Target, pyridoxine/pyridoxamine 5'-phosphate oxidase: MMRDAVQTIGNLIDKQTTVLISSVDEDGFPNTKAMLAPRVRDGIKTFYLTTNTSSARVAQYRKNPKACLYFFDKRFFRGVMLKGTMEVLQDAKSKEMIWRDGDTMYYPLGVTDPDYCVLKFTAESGRYYSNFKSENFPVE

Starting minibinder, 63 residues: VNLTDEQRALFLKVLEAIAKAGGTADAAIAALAGDSPYLSPEDKERTRKLEPKFAKAFKELFI

The predicted pose of the binder on its target:
Amino acid sequence: MMRDAVQTIGNLIDKQTTVLISSVDEDGFPNTKAMLAPRVRDGIKTFYLTTNTSSARVAQYRKNPKACLYFFDKRFFRGVMLKGTMEVLQDAKSKEMIWRDGDTMYYPLGVTDPDYCVLKFTAESGRYYSNFKSENFPVE
Amino acid sequence: VNLTDEQRALFLKVLEAIAKAGGTADAAIAALAGDSPYLSPEDKERTRKLEPKFAKAFKELFI
């Protein structure tokens, strides 16, 4: 039962090519940005994204790691919100793990480009929206 | 990123090509490199000449 719900949410997530991510700014306001979908996930617990070290969102997560991911499936009018914490990773192992050859288009210095970093999101709970209703769920 | 009106119109065609190819990260790389099947031969060539500008714009919007 729990496994079936996790698989349903994971399948929804795998179909999306973008994700909305939220961060908290210095004034305590949520900021939301559309991003390409996560590169790697482990169940619905851990997600890895590429982003720009120079971005405001990285500075915000370093001060306040609270984060939200939202996956919207407009084909079937459903979505999932995951809330948890974001960690900014700049170590070689993390950067190599999710690097793809085509990324040199964005990061000309390659996998060691200082403007390339990894966001590791760890989900704690979420809310699933489908069938004209919604339900909270824990993430183990 | 500073784009002329003509360059902006082309960039929108590139974004549409990405969507038509399924909107994936791989589709974005292909389109930005001027390799999308959804761009005319002329637009592919123009895109190749503008790749650094268009990649920077896309990076800001989605990465």

The site comprised a target helix bearing Gly102, Met105 and Tyr106, strands bearing Lys33 to Arg39 and Thr50 to Asn52, and nearby residues. The binder met it mainly through helix 2, helix 3 and its terminal Ile63. All structures and binding effects described here were predicted by computation, not measured. Each mutant was built from, and compared with, the template, the best design up to that point.

## Mutant 1

Ile29Trp with Ile63Ser ranked far lower than the starting design. Ile29, in helix 2, had rested against target Gly102, Met105 and Tyr106, and Ile63 against target Leu36 and Tyr106. The mutant could not be placed reliably, so crowding by tryptophan remained a conjecture.

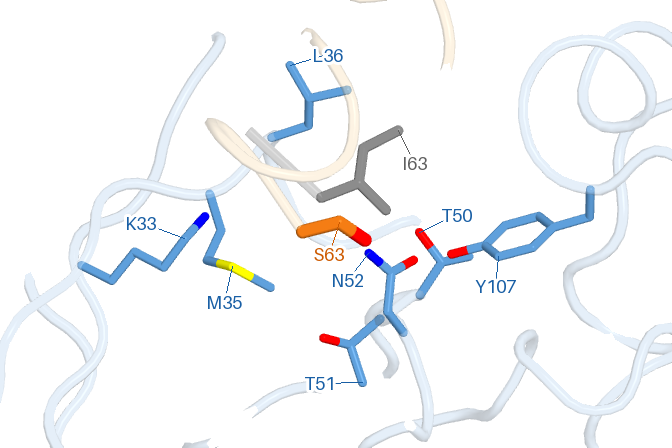
Ile63Ser, with the old side chain gray, the new one orange, and target residues including Leu36 and Thr51 blue. Only one of the repeated predictions is pictured each time, with dashes for its possible hydrogen bonds; the text counts only contacts that most of the models share.

## Mutant 2

The modelled interaction became weaker with Leu32Val and Ile63Val. In helix 2, Val32 kept target Met105 but no longer reached Tyr106, which binder Ile29 also lost. Val63 traded target Leu36 for Tyr107 and added a backbone hydrogen bond to Asn52. The shorter side chains probably covered the hydrophobic surface less fully.

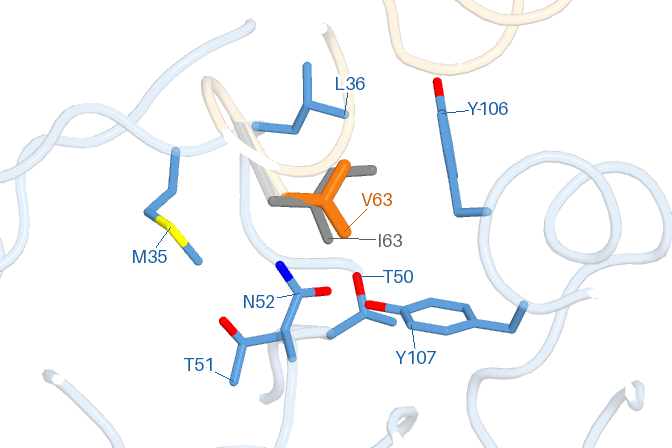
Ile63Val beside target Leu36, Asn52, Tyr106 and Tyr107.

## Mutant 3

Gly22His and Ala25Phe had a negative predicted effect. Loop position 22 still only grazed target Thr17, while Phe25, in helix 2, lay against target Arg39, Arg100, Gly102 and Asp103. An aromatic ring may have suited this charged patch poorly, and binder Gly23 lost its backbone hydrogen bond to target Thr17.

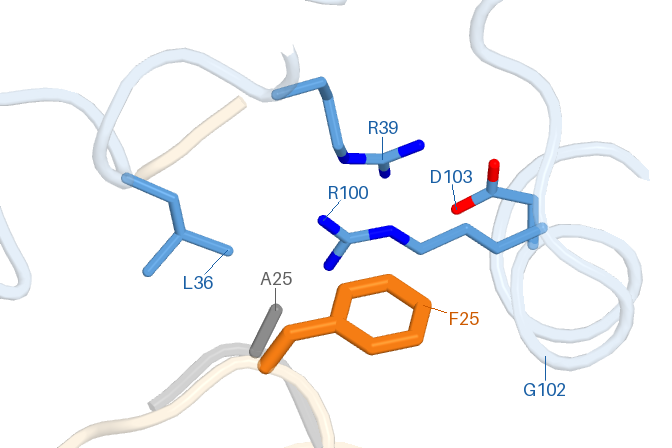
Ala25Phe beside target Arg39, Arg100 and Asp103.

## Mutant 4

Gly23Glu with Phe58Tyr ranked worse. Loop residue Glu23 retained the backbone hydrogen bond to target Thr17, and Tyr58, in helix 3, still met target Leu36 and Tyr106. Binder Glu60 even gained a backbone hydrogen bond to target Lys33, so the contacts did not explain the decline.

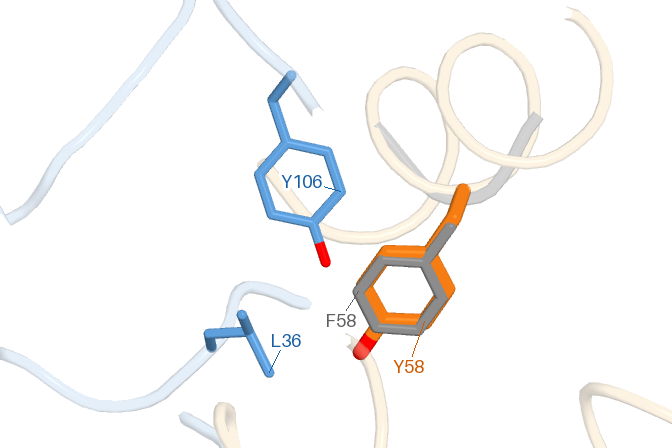
Phe58Tyr with target Leu36 and Tyr106.

## Mutant 5

Glu51Asp, Lys59Ile and Glu60Ile, all in helix 3, were together expected to hurt greatly. No dependable complex emerged. In the template, Glu51 touched target Met105, while Lys59 lay along target Asn52, Tyr106 and Tyr107, hydrogen-bonded to the Tyr106 backbone and formed a salt bridge with Asp115. Isoleucine's side chain could supply neither polar interaction.

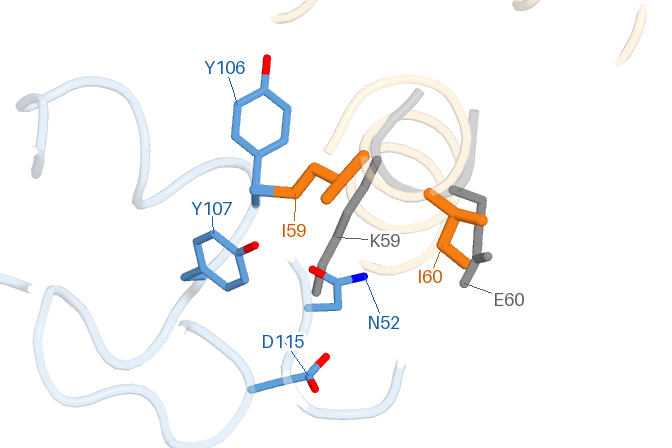
Lys59Ile and Glu60Ile with target Asn52, Tyr106 and Asp115.

## Mutant 6

Gly22Ala, Lys59Arg and Leu61Ala ranked much lower, and the binder's placement was uncertain. Gly22 had been peripheral, and Leu61 had bonded to target Lys33 through its backbone. Arginine preserved the charge at position 59, hinting that lysine's shape also mattered, although the other substitutions could have contributed.

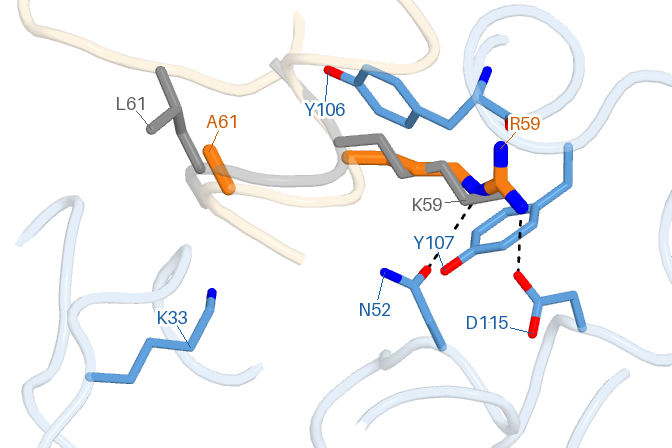
Lys59Arg and Leu61Ala with target Lys33, Tyr106 and Asp115.

## Mutant 7

Ala28Ile with Phe62Met ranked higher. In helix 2, Ala28 had only brushed target Tyr106, whereas Ile28 settled against target Leu36. At the end of helix 3, Met62 kept the packing and backbone hydrogen bond with target Leu36 and also reached Thr18, Ala34 and Met35. Fuller packing from either substitution plausibly outweighed the loss of the bond between binder Gly23 and target Thr17. Both were carried forward in the new template.

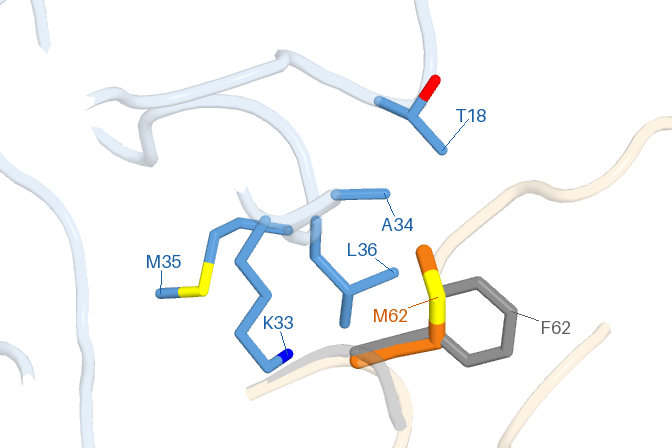
Phe62Met among target Thr18, Ala34, Met35 and Leu36.

## Mutant 8

The predicted effect of Ile29Gln, Leu61Glu and Ile63Thr was strongly negative. Gln29 lost target Met105 and Tyr106, while Glu61 kept its backbone bond to target Lys33. Thr63 hydrogen-bonded to target Asn52 and Tyr107 but gave up isoleucine's packing. The new polar contacts apparently could not offset the lost hydrophobic cover.

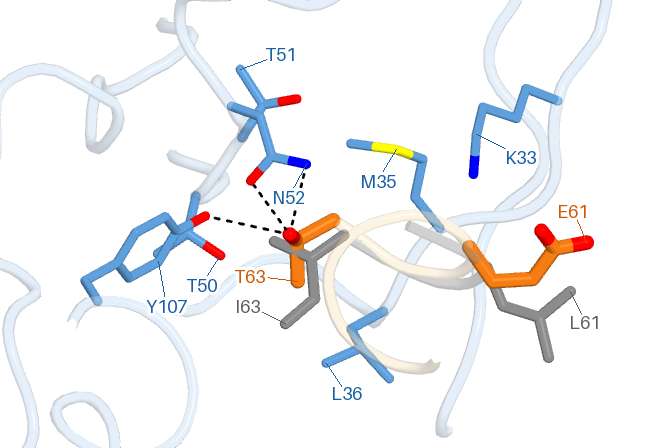
Ile63Thr and Leu61Glu with target Lys33, Asn52 and Tyr107.

## Mutant 9

Leu32Ser and Ile63Leu weakened the modelled interaction. Leu63 preserved much of the terminal packing, but Ser32 lost target Tyr106. Binder Ile28 and Phe58 also came away from target Leu36, and Phe58 from target Tyr106, suggesting a wider loosening of the hydrophobic interface.

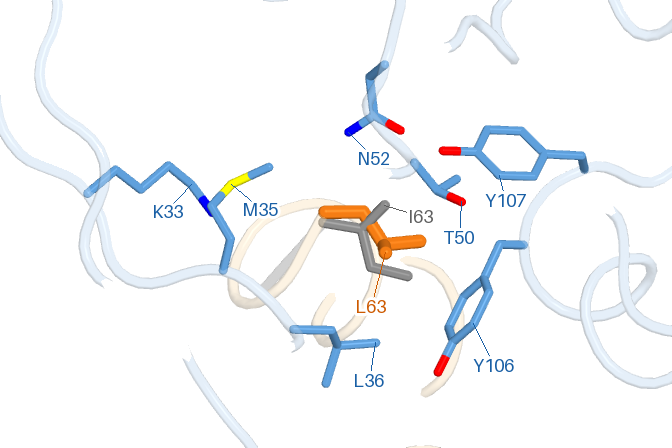
Ile63Leu beside target Leu36, Thr50, Tyr106 and Tyr107.

## Mutant 10

Ile29Glu with Ala55Val ranked far worse and yielded no trustworthy bound structure. Both original residues had contacted target Met105. A charge on this largely nonpolar surface, or extra bulk at position 55 in helix 3, could have been responsible.

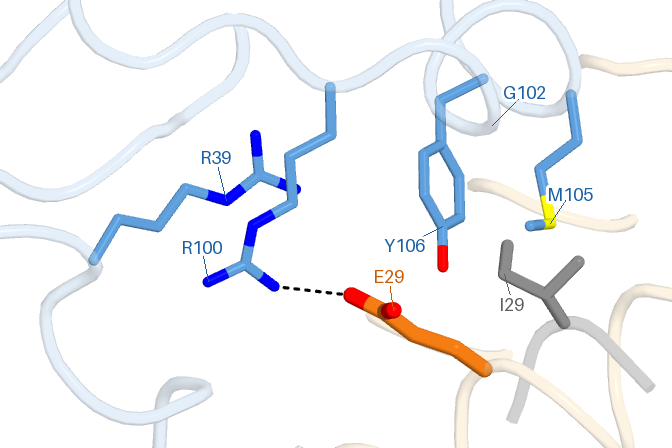
Ile29Glu near target Gly102, Met105 and Tyr106.

## Mutant 11

Ala33Gly, Lys59Trp and Glu60Arg had a large negative predicted effect. New contacts could not be assigned with confidence. Binder Ala33 and Glu60 had hardly engaged the target, making loss of the salt bridge from Lys59 to target Asp115 a plausible cause, though glycine might also have destabilized helix 2.

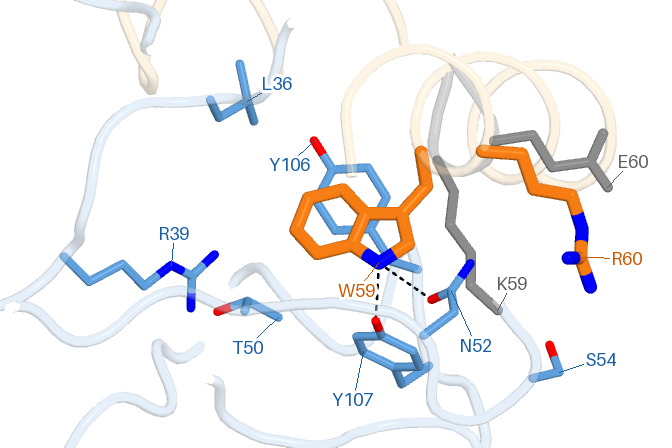
Lys59Trp and Glu60Arg with target Asn52, Tyr106 and Tyr107.

## Mutant 12

Thr24His with Ile63Asn left the ranking essentially unchanged, and the template was retained. Loop residue His24 made fuller contact with target Thr17. Asn63 lost packing against target Leu36, Thr51 and Tyr106, but hydrogen-bonded to Thr50 and Tyr107 and kept its backbone bonds to target Thr51 and Arg57. Gains and losses may have cancelled.

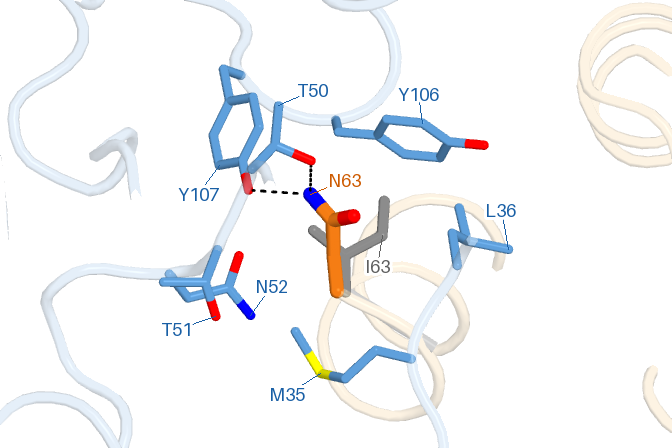
Ile63Asn beside target Thr50, Thr51 and Tyr107.

## Mutant 13

Together, Ala33Met, Leu61Phe and Ile63Val were expected to hurt. Met33 gained packing against target Met105, and Phe61 kept the existing backbone bond. Val63, however, lost packing against target Leu36, Thr50 and Thr51, and binder Lys59 lost its hydrogen bond to target Tyr106. These losses probably outweighed the added contact.

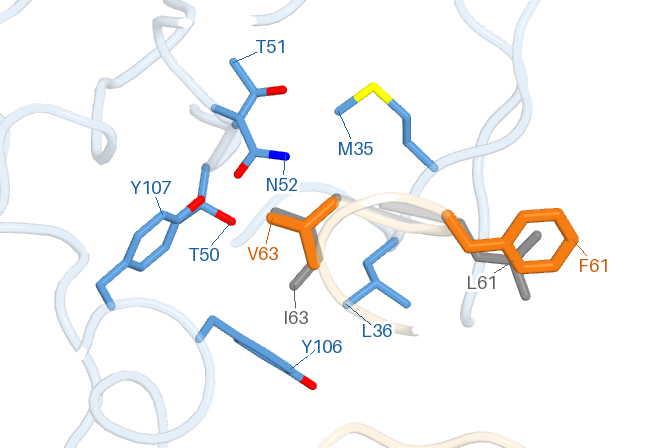
Ile63Val and Leu61Phe with target Leu36, Thr50 and Tyr106.

## Mutant 14

The modelled interaction became stronger with Ala25Glu, Pro41Asp and Glu51Gln. Where Ala25 had made no stable contact, Glu25 formed salt bridges with target Arg39 and Arg100, despite the like charge of nearby Asp103. In helix 3, Asp41 stayed off the interface and Gln51 remained against target Met105. The salt bridges were the likeliest explanation, although no mutant isolated them. All three substitutions entered the template.

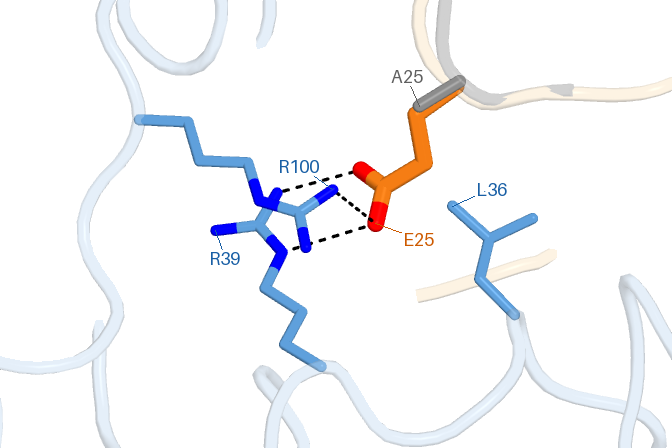
Ala25Glu with target Leu36, Arg39 and Arg100.

## Mutant 15

Gln51Asp, Lys59Met and Met62Ile ranked far lower, without a reliable binding geometry. Methionine at position 59 lacked the charge that had paired with target Asp115. Branched Ile62 may also have fitted poorly against the target strand around Ala34, and the shorter Asp51 against target Met105.

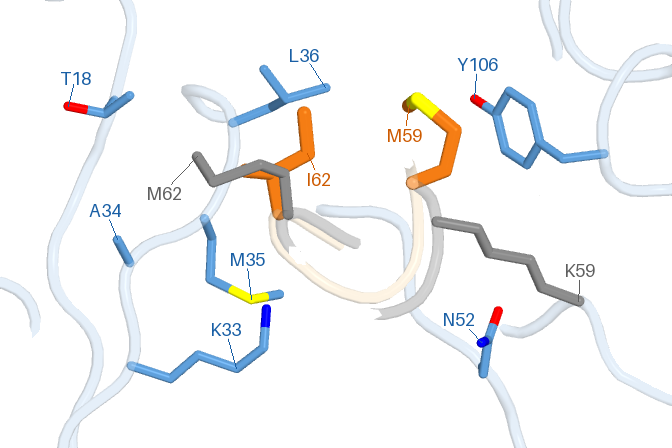
Met62Ile and Lys59Met with target Ala34, Leu36 and Tyr106.

## Mutant 16

Gly22Ala, Glu25Gln and Lys59Ala made the modelled interaction much weaker. Position 22 remained marginal. Neutral Gln25 lost the salt bridges to target Arg39 and Arg100, while Ala59 lost the bridge to target Asp115, the hydrogen bond to Tyr106 and most packing. Removing both charged anchors probably accounted for the drop.

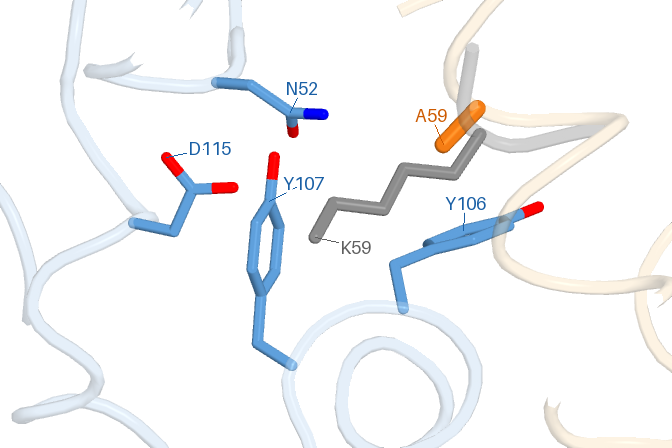
Lys59Ala with target Asn52, Tyr106, Tyr107 and Asp115.

## Mutant 17

Glu25Tyr, Leu32Phe and Ala55Tyr ranked much worse. Tyr25 exchanged the salt bridges for packing against target Arg100 and hydrogen bonds to Gly102 and Asp103. Tyr55 still touched target Met105, but Phe32 made no lasting contact, and binder Ile29 lost target Tyr106. The bulky rings may have disturbed the fit around the target helix.

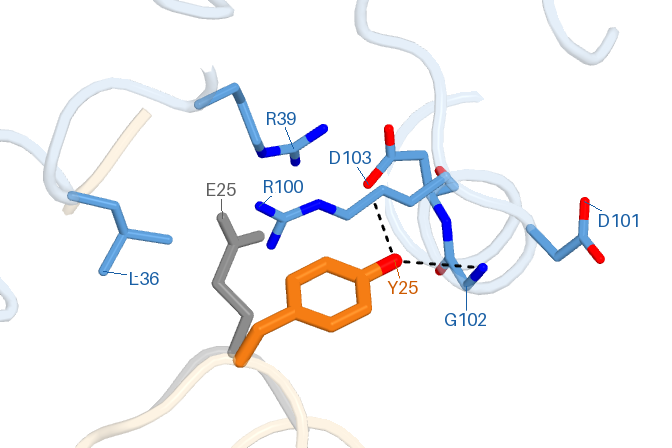
Glu25Tyr beside target Arg39, Arg100, Gly102 and Asp103.

## Mutant 18

For Ala55Lys with Met62Val, the predicted effect was sharply negative. Lys55 stayed against target Met105. Val62 retained target Met35 and Leu36 but lost Thr18 and Ala34, consistent with a need for methionine's reach. Binder Leu32 also lost target Tyr106, and binder Phe58 lost target Leu36.

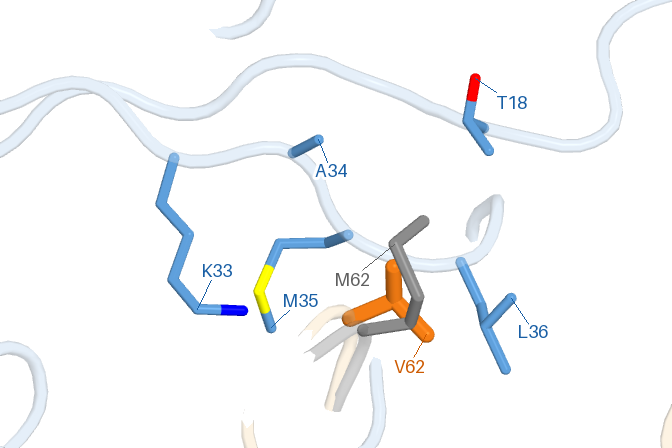
Met62Val among target Thr18, Ala34, Met35 and Leu36.

## Final design and target preferences

The best design was mutant 14, which carried Ala25Glu, Ala28Ile, Pro41Asp, Glu51Gln and Phe62Met. It ranked far higher than the start, and its interface was predicted with confidence.

Final sequence: VNLTDEQRALFLKVLEAIAKAGGTEDAIIAALAGDSPYLSDEDKERTRKLQPKFAKAFKELMI

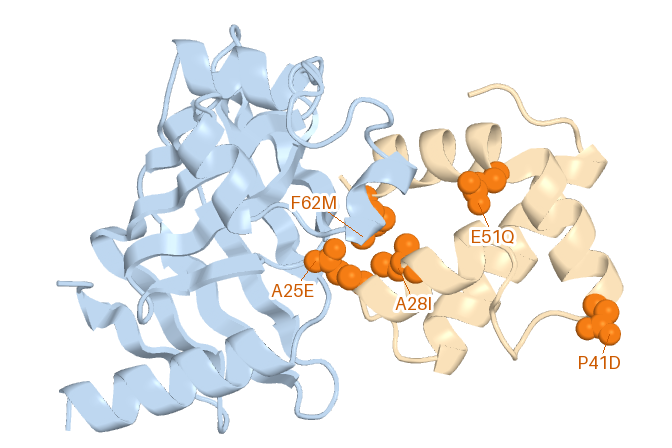
The final complex, with the target pale blue, the binder pale orange and side chains that differ from the start as orange spheres.

Because substitutions always came in groups, preferences at single positions remained inferences. The predictions favored a hydrophobic center, with binder Ile28, Ile29, Leu32, Phe58 and a small Ala55 covering target Leu36, Met105 and Tyr106. Around it, they favored complementary charges: Glu25 for target Arg39 and Arg100, and Lys59 for target Asp115. Along the target strands, they favored a long, flexible Met62 and backbone hydrogen bonds from binder positions 61 to 63. Isoleucine suited position 63, although hydrogen-bonding asparagine was tolerated alongside Thr24His.

The predictions argued against replacing binder Lys59, even with arginine, and against polar or oversized residues at 29 and 32. They also disfavored aromatic residues at 25, larger residues at 55, beta-branched residues at 62, and valine at 32 or 63.